Designing a nanobody against a 4Fe-4S Wbl-type domain-containing protein

The starting design was a 118-residue nanobody directed at a 4Fe-4S Wbl-type domain-containing protein from Intrasporangiaceae. Every structure and binding effect described here was predicted by computation, not measured.

Target: MGIGIDEFLEKRVRDDERLGREALAKMPTEDSRLLEASDGRVSATGWRILRDAALKREMIFSHDDYLELPADGRPPVVECVTCRELYPCQSLRIAVAVYADHPTYNPAWRPFEPDTRAD

Starting nanobody: QVQLQESGGGLVQAGGSLRLSCAASGTSFSSHQTGWYRQAPGKEREFVATISRYGRTNYADSVKGRFTISRDNAKNTVYLQMNSLKPEDTAVYYCAVRLDKYSADLYWGQGTQVTVSS

Predicted complex (target, then binder):
């Protein structure tokens, strides 16, 4: 059994965070001042990478696996704590799919198509 | 191989507080969803609180605002702080851990009795 979907995403996020920090660290001092004065045109690479990574970390935390025992004897299932869908939920699957070309990506994590849900 | 030991139960008057502890061997709480469940006489076991590997907590509606789950990873121990106790909180309290994030299987402790008198 390979790594879990959340562990995979966390590893990819760590890689991106390193890239974002490296991009910011390579900016000259003059570019740092320009960044403050004209944000969005000069700083997009490093700051965008870090902000996107922060979003993905929030996706891991907010769409975590969750189990509670149903009071009425229904079979317990592992669900996303937020979506109440079977874990891993569609939102987490979508976030992870941006890394689908990574060699350790598991194809079973592919997002559901709109028409694959059972009624 | 996985063993969970609850402690801290006892008799307390309504309005009082207790703190339950659950120590684990054979696994690490830092890597798994862990929770507290309870069973009153003649009733089915019910969910009380969980804490995820990332620290997200969830509570049954009946205990929100009164109970707090927490984890000490260094001691491999999970706690349930129970405040403003009511007679309806009387039950055997169980700690449980879920070892496989894709499975609903729980590994249970032996339970500790909590009795809240009027």
């Amino acid at each position: 059994m390979g790594i879990g979907i959340d562990e995979f995403l966390e590893k990819r996020v760590r890689d991106d965070e390193r890239l974002g920090r490296e991009a910011l660290a390579k900016m000259p001092t003059e570019d740092s001042r320009l960044l403050e004065a004209s944000d969005g045109r000069v700083s997009a690479t490093g700051w965008r990478i870090l902000r996107d990574a922060a979003l993905k970390r929030e996706m891991i935390f907010s769409h975590d696996d969750y189990l509670e025992l149903p009071a009425d004897g229904r079979p317990p299932v592992v669900e996303c704590v937020t979506c109440r869908e079977l874990y891993p939920c569609q939102s987490l699957r979508i976030a992870v799919a941006v890394y689908a070309d990574h060699p350790t990506y598991n194809p079973a994590w592919r997002p559901f198509e709109p028409d694959t849900r059972a009624d | 191989q996985v063993q969970l030991q609850e402690s801290g139960g006892g008799l307390v008057q309504a309005g009082g507080s207790l703190r339950l502890s659950c120590a684990a061997s054979g696994t690490s709480f830092s890597s798994h969803q862990t929770g507290w469940y309870r069973q009153a006489p003649g009733k089915e076991r019910e969910f009380v609180a969980t804490i995820s590997r990332y620290g997200r907590t969830n509570y049954a509606d009946s205990v929100k605002g009164r109970f707090t789950i927490s984890r000490d990873n260094a001691k491999n121990t999970v706690y349930l702080q129970m405040n403003s106790l009511k007679p309806e909180d009387t039950a055997v309290y169980y700690c449980a851990v879920r070892l496989d994030k894709y499975s609903a299987d729980l590994y249970w402790g032996q339970g500790t009795q909590v009795t809240v008198s009027s």

With each chain numbered sequentially, the nanobody sat mainly across target residues 60 to 69. Its Arg53, Arg98 and Lys101 formed salt bridges to an acidic patch comprising the target's Asp6 and Asp65, while its Ser52 hydrogen-bonded to nearby Asp64. The binder's Tyr54 lay against the target's Ile60 and Phe61, and Gln33 hydrogen-bonded to the backbone of target Leu67. Farther along, the binder's Tyr37, Leu106 and Trp108 covered the target's Leu69. All the replacements that follow were in the binder.

Round 1. Q33F/R98N/Y102W/A104V was predicted to be strongly deleterious. No reliable binding position emerged, so the new contacts were unknown. Phenylalanine could not supply Gln33's side-chain hydrogen bond, and asparagine lacked the charge that paired Arg98 with the target's Asp65. Either loss might have mattered.

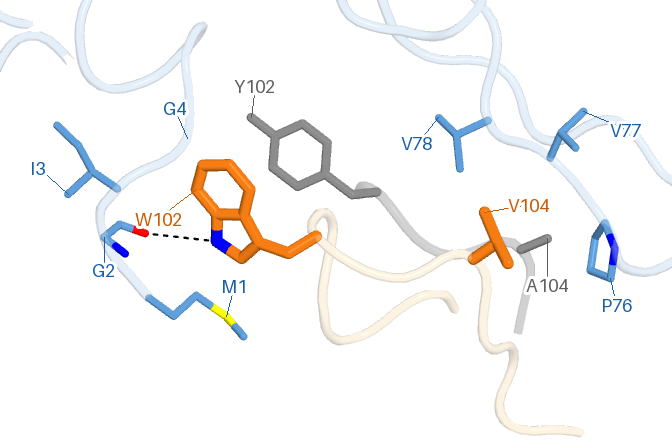
Y102W/A104V near target Met1 to Gly4 and Pro76 to Val78, with old side chains gray, new ones orange and target residues blue. Here and below, any dashes link polar atoms that lie close in one sampled model; a bond that most other predictions lack is treated as absent in the text.

Round 2. S52R/R98K/Y102V/A104R also sharply impaired predicted binding. The complex could not be modelled with confidence. Although lysine preserved the charge at 98, arginine at 104 brought a long, charged chain to where alanine had met the target's Leu67 and Pro76, plausibly a poor match.

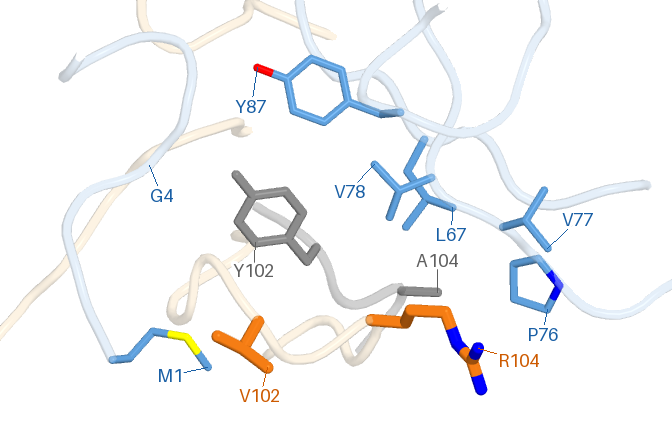
Y102V/A104R near target Met1, Leu67, Pro76 and Tyr87, with the variant laid onto the earlier pose.

Round 3. With R56K/L106N, the modelled interaction got much weaker. Arg56 had rested against the target's Phe61 and Val81, and Leu106 against its Leu67 and Leu69. The variant's placement was uncertain, but polar asparagine seemed ill suited to covering leucines.

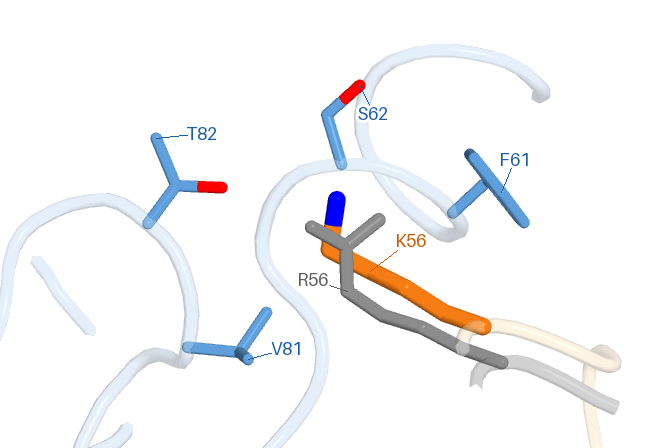
R56K beside target Phe61, Ser62, Val81 and Thr82.

Round 4. The calculation heavily disfavored R56T/R98Q. Again it produced no dependable arrangement. The pair removed positive charge facing an acidic target and shortened the side chain that had reached target Phe61 and Val81. The starting design remained the best design so far.

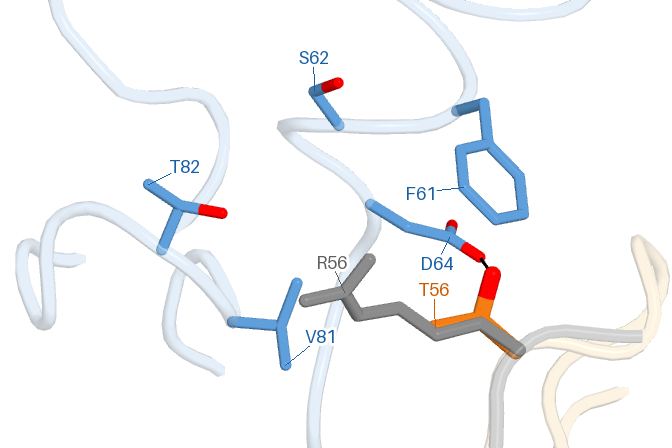
R56T beside target Phe61, Asp64, Val81 and Thr82.

Round 5. Y54F/K101R/A104P/L106F was predicted to improve binding and was carried forward. Phe54 gave up tyrosine's hydrogen bond to target Asp6 but stayed against Phe61 and Asp64. Arg101 retained the salt bridges to Asp6 and Asp65, Pro104 met the target's Pro76, and Phe106 covered its Leu67 and Leu69. The binder's Tyr37 gained a hydrogen bond to the Leu69 backbone, and Arg53 a salt bridge to Asp64, while Ser52 lost its bond there. The fit perhaps improved across the whole face, but no single replacement could take the credit.

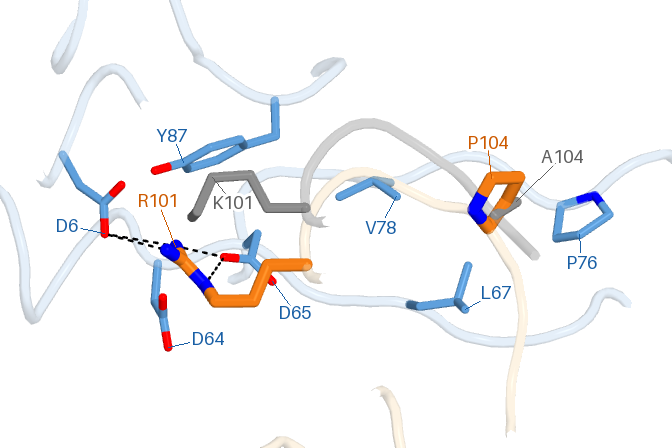
K101R/A104P with target Asp6, Asp65, Leu67 and Pro76.

Round 6. Predicted affinity decreased steeply with F54Y/R101S/F106L. Tyr54 recovered its hydrogen bond to target Asp6, but the short, neutral Ser101 only grazed that residue and made no salt bridges. Leu106 reached the target's Leu67 but not Leu69, and the binder's Tyr37 and Phe47 lost their respective links to the Leu69 backbone and Glu68. Both the charged and hydrophobic regions appeared to suffer.

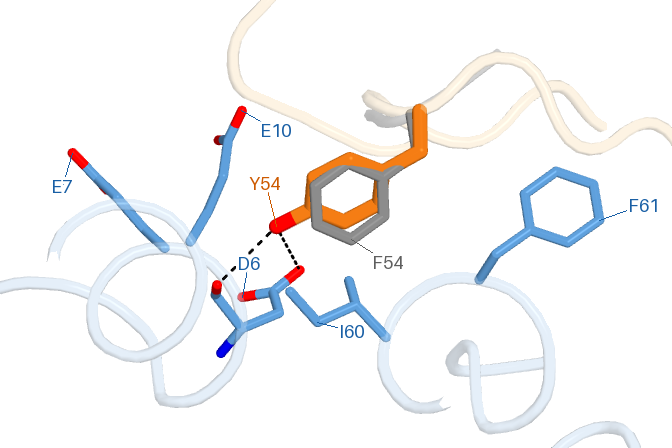
F54Y near target Asp6, Ile60 and Phe61, with the old binder laid onto the new pose.

Round 7. F29I/F54Y/P104A/F106L was predicted to be severely deleterious. Residue 29 made no lasting contact before or after, Tyr54 again bonded to target Asp6, and Ala104 still touched Pro76. Leu106 once more missed the target's Leu69, and the same Tyr37 and Phe47 links disappeared. Keeping Arg101 was therefore not enough to sustain this combination.

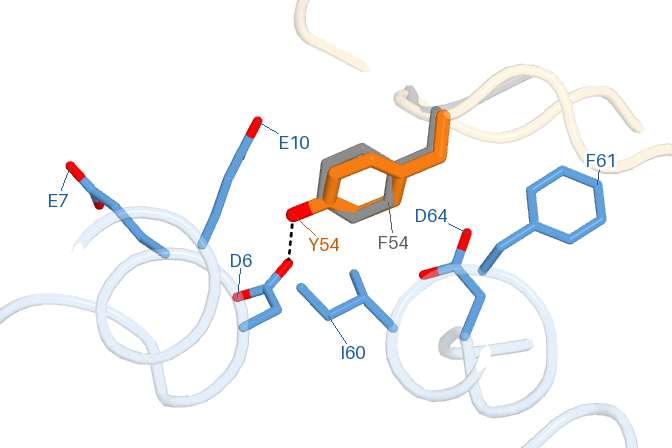
F54Y near target Asp6, Ile60 and Asp64, with the old binder laid onto the new pose.

Round 8. The modelled interaction got stronger with F29I/S52L, giving a new best design so far. Ser52 had by now been only brushing the target's Asp64, whereas Leu52 settled against its Tyr66 and Val81. Covering that hydrophobic surface was the likelier source of the gain, since Ile29 had no steady contact, although the replacements were not tested separately.

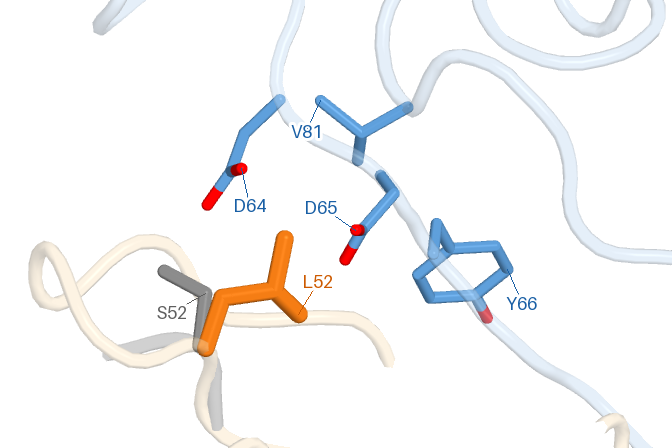
S52L beside target Asp64, Tyr66 and Val81.

Round 9. R98H/F106L was disfavored by the calculation. His98 kept arginine's contacts with the target's Leu67 and Val78 but lost the salt bridge to Asp65. Leu106 again fell short of Leu69, and the Tyr37 and Phe47 links went with it. This recurring pattern suggested that phenylalanine's larger ring helped seat that edge of the binder.

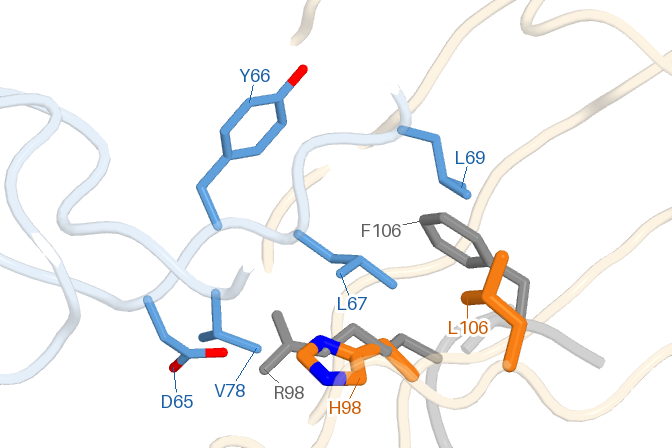
R98H/F106L with target Asp65, Leu67, Leu69 and Val78.

Round 10. L52V/Y102F was predicted to be neutral and was not kept. Val52 preserved the contacts with target Tyr66 and Val81 and added Asp64, so a smaller branched side chain apparently sufficed. Phe102 lost tyrosine's contact with the target's Met1, with no evident net cost.

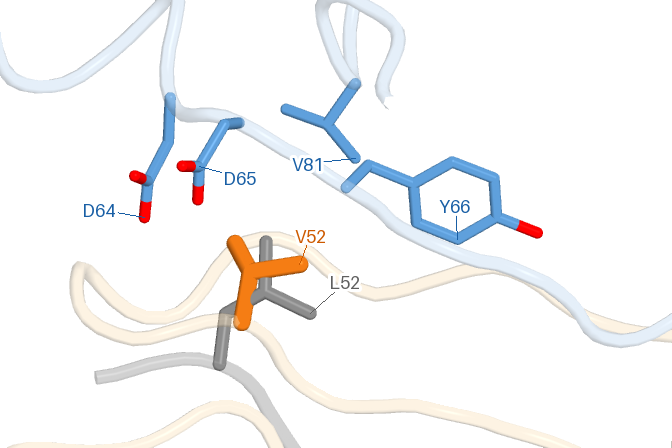
L52V beside target Asp64, Tyr66 and Val81.

Round 11. Predicted affinity decreased with Q33Y/F54Y/N58K/S103K. Tyr33 maintained a hydrogen bond to the target's Leu67 backbone, Tyr54 bonded to Asp6, and residue 103 stayed peripheral. Lys58 lay against target Tyr66 but lacked asparagine's hydrogen bond to it, and the binder's Arg53 lost its salt bridge to Asp64. Those losses may have outweighed the additions.

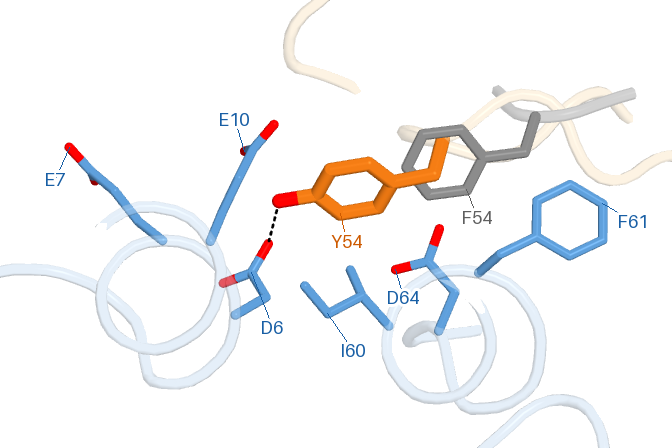
F54Y near target Asp6, Ile60, Phe61 and Asp64.

Round 12. Q33R/F54L/N58G/D105L was predicted to impair binding greatly. It removed the binder's aromatic ring beside target Phe61 and the side chain bonded to Tyr66, and altered the one bonded to Leu67. Without a trustworthy model of the complex, the cause remained open.

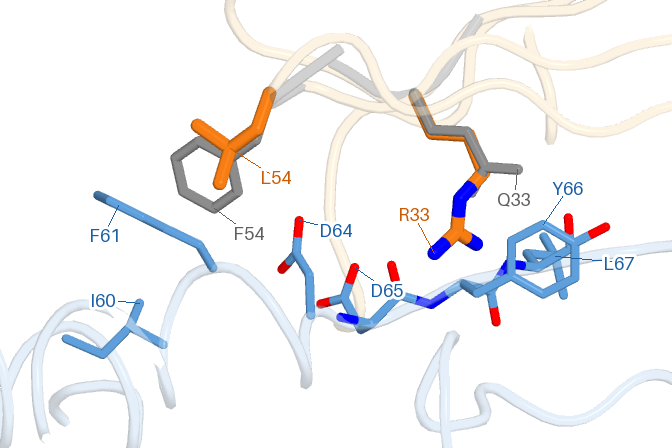
Q33R/F54L near target Phe61, Tyr66 and Leu67, with the variant laid onto the earlier pose.

Round 13. For L52I/R53E/Y102V, predicted affinity decreased markedly. No convincing placement was found. Arg53 had paired with the target's Asp6 and Asp64, so glutamate would be expected to turn attraction into repulsion, though the other replacements might also have contributed.

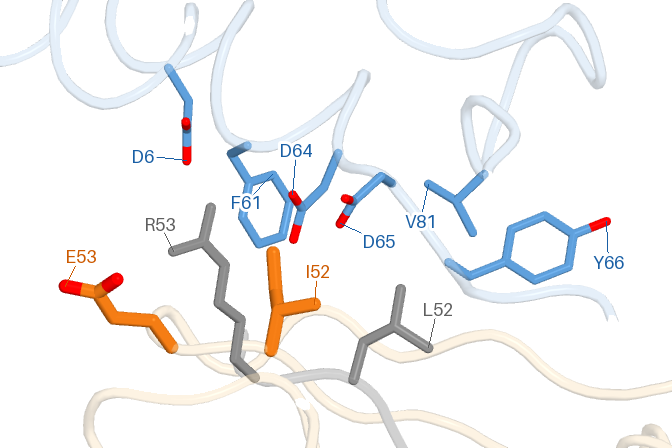
L52I/R53E near target Asp6, Asp64, Tyr66 and Val81.

Round 14. T50Y/F54W/P104W left predicted binding about the same and was set aside. Tyr50 and Trp104 kept their predecessors' target partners, Tyr66 and Pro76. Trp54 hydrogen-bonded to Asp6 and reached Glu10 and Ile60. Meanwhile the binder's Tyr37 and Phe47 lost hold of Leu69 and Glu68, so gains around the larger rings may have offset losses at that edge.

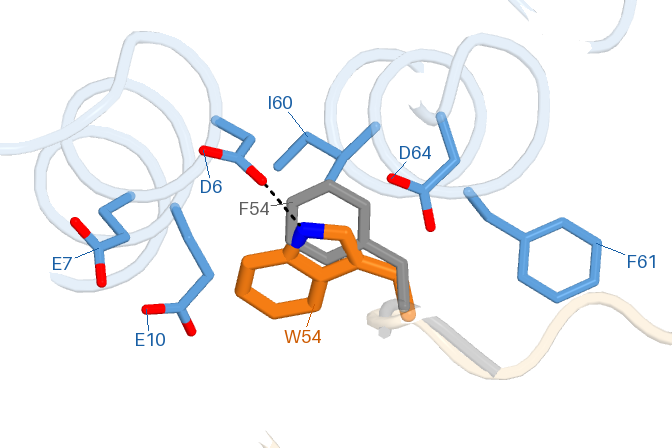
F54W near target Asp6, Glu10, Ile60 and Asp64, with the old binder laid onto the new pose.

Round 15. The modelled interaction became far weaker with L52W/F54V/R56L. The binding position was unresolved. Tryptophan might have crowded the target's Tyr66 and Val81, valine offered less surface to Phe61, and leucine could not reproduce the hydrogen bond that Arg56 now made to target Thr82.

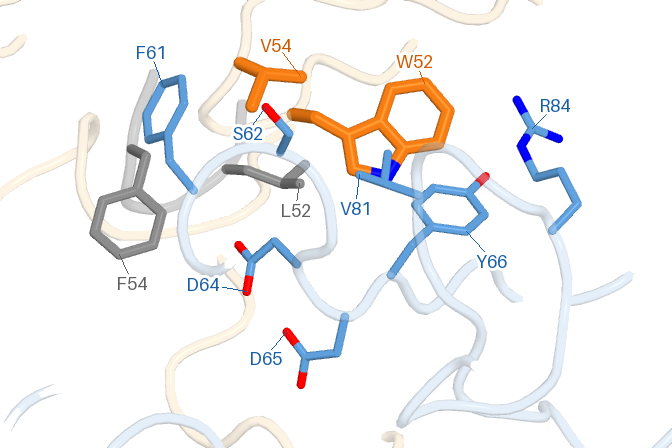
L52W/F54V near target Phe61, Asp64, Tyr66 and Val81.

Round 16. N58E/R98H/Y102F was predicted to be beneficial and became the best design so far. Glu58 stayed against target Tyr66, trading a hydrogen bond for a salt bridge to Arg84. His98 touched Leu67 and Val78 without bridging to Asp65, Phe102 touched Met1, and the binder's Arg101 gained a hydrogen bond to target Tyr87. The new charge pair was a plausible explanation, though it was not isolated. His98's presence here also pointed suspicion toward Leu106 in round 9.

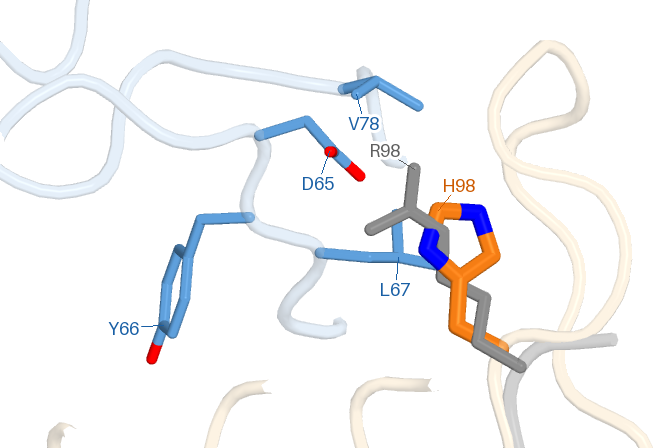
R98H beside target Asp65, Leu67 and Val78.

Round 17. L52G/F54Y/R101K was predicted to impair binding. Tyr54 matched phenylalanine's contacts, and Lys101 kept the salt bridges to target Asp6 and Asp65 while losing the hydrogen bond to Tyr87. Glycine abandoned Leu52's contacts with target Tyr66 and Val81, probably the more important loss.

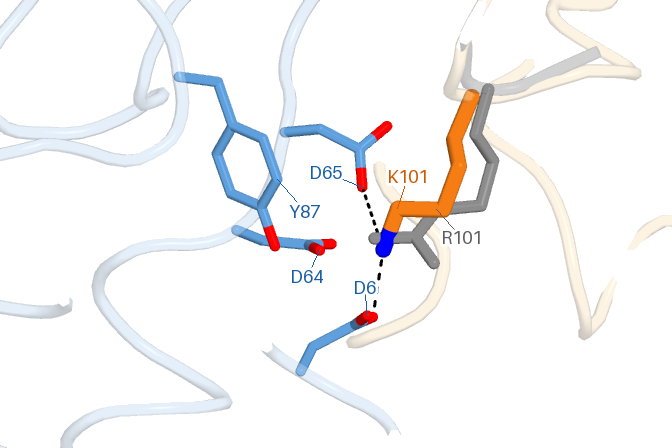
R101K with target Asp6, Asp64, Asp65 and Tyr87.

The best design overall came from round 16 and carried F29I/S52L/Y54F/N58E/R98H/K101R/Y102F/A104P/L106F. Its interface was modelled confidently, and its predicted binding was far better than that of the starting design.

Final nanobody: QVQLQESGGGLVQAGGSLRLSCAASGTSISSHQTGWYRQAPGKEREFVATILRFGRTEYADSVKGRFTISRDNAKNTVYLQMNSLKPEDTAVYYCAVHLDRFSPDFYWGQGTQVTVSS

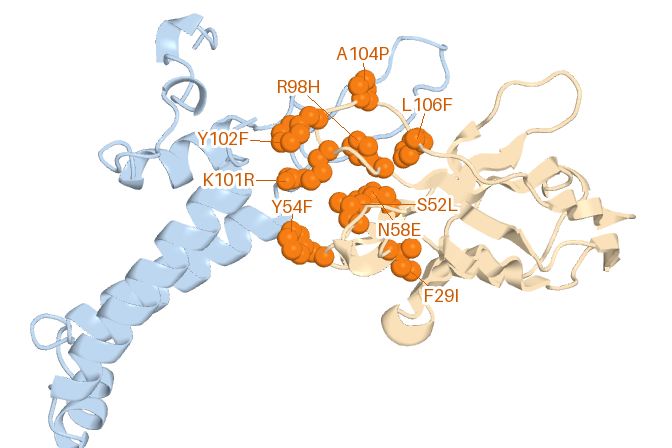
The final complex, with the target pale blue, the binder pale orange and side chains that differ from the start as orange spheres.

The predictions favored charges matched to each part of this target: arginines at binder positions 53 and 101 facing Asp6, Asp64 and Asp65, and glutamate at 58 facing Arg84. They also favored hydrophobic cover, with leucine or valine at 52 against the target's Tyr66 and Val81, an aromatic ring at 54 near its Ile60 and Phe61, and phenylalanine at 106 over its Leu67 and Leu69. The binder's Gln33 and Tyr37 held the backbone of those leucines, and Arg56 reached target Val81 and Thr82. Position 98 could do without its salt bridge when histidine kept the nonpolar contacts.

Because replacements always came in groups, the cautions were inferences. The calculation disfavored variants that removed or reversed the charge at 53 or 101, replaced Arg56, put glycine or a very large residue at 52, made 54 nonaromatic, or shrank 106. Restoring the hydrogen bond from position 54 to the target's Asp6 never came with a predicted improvement.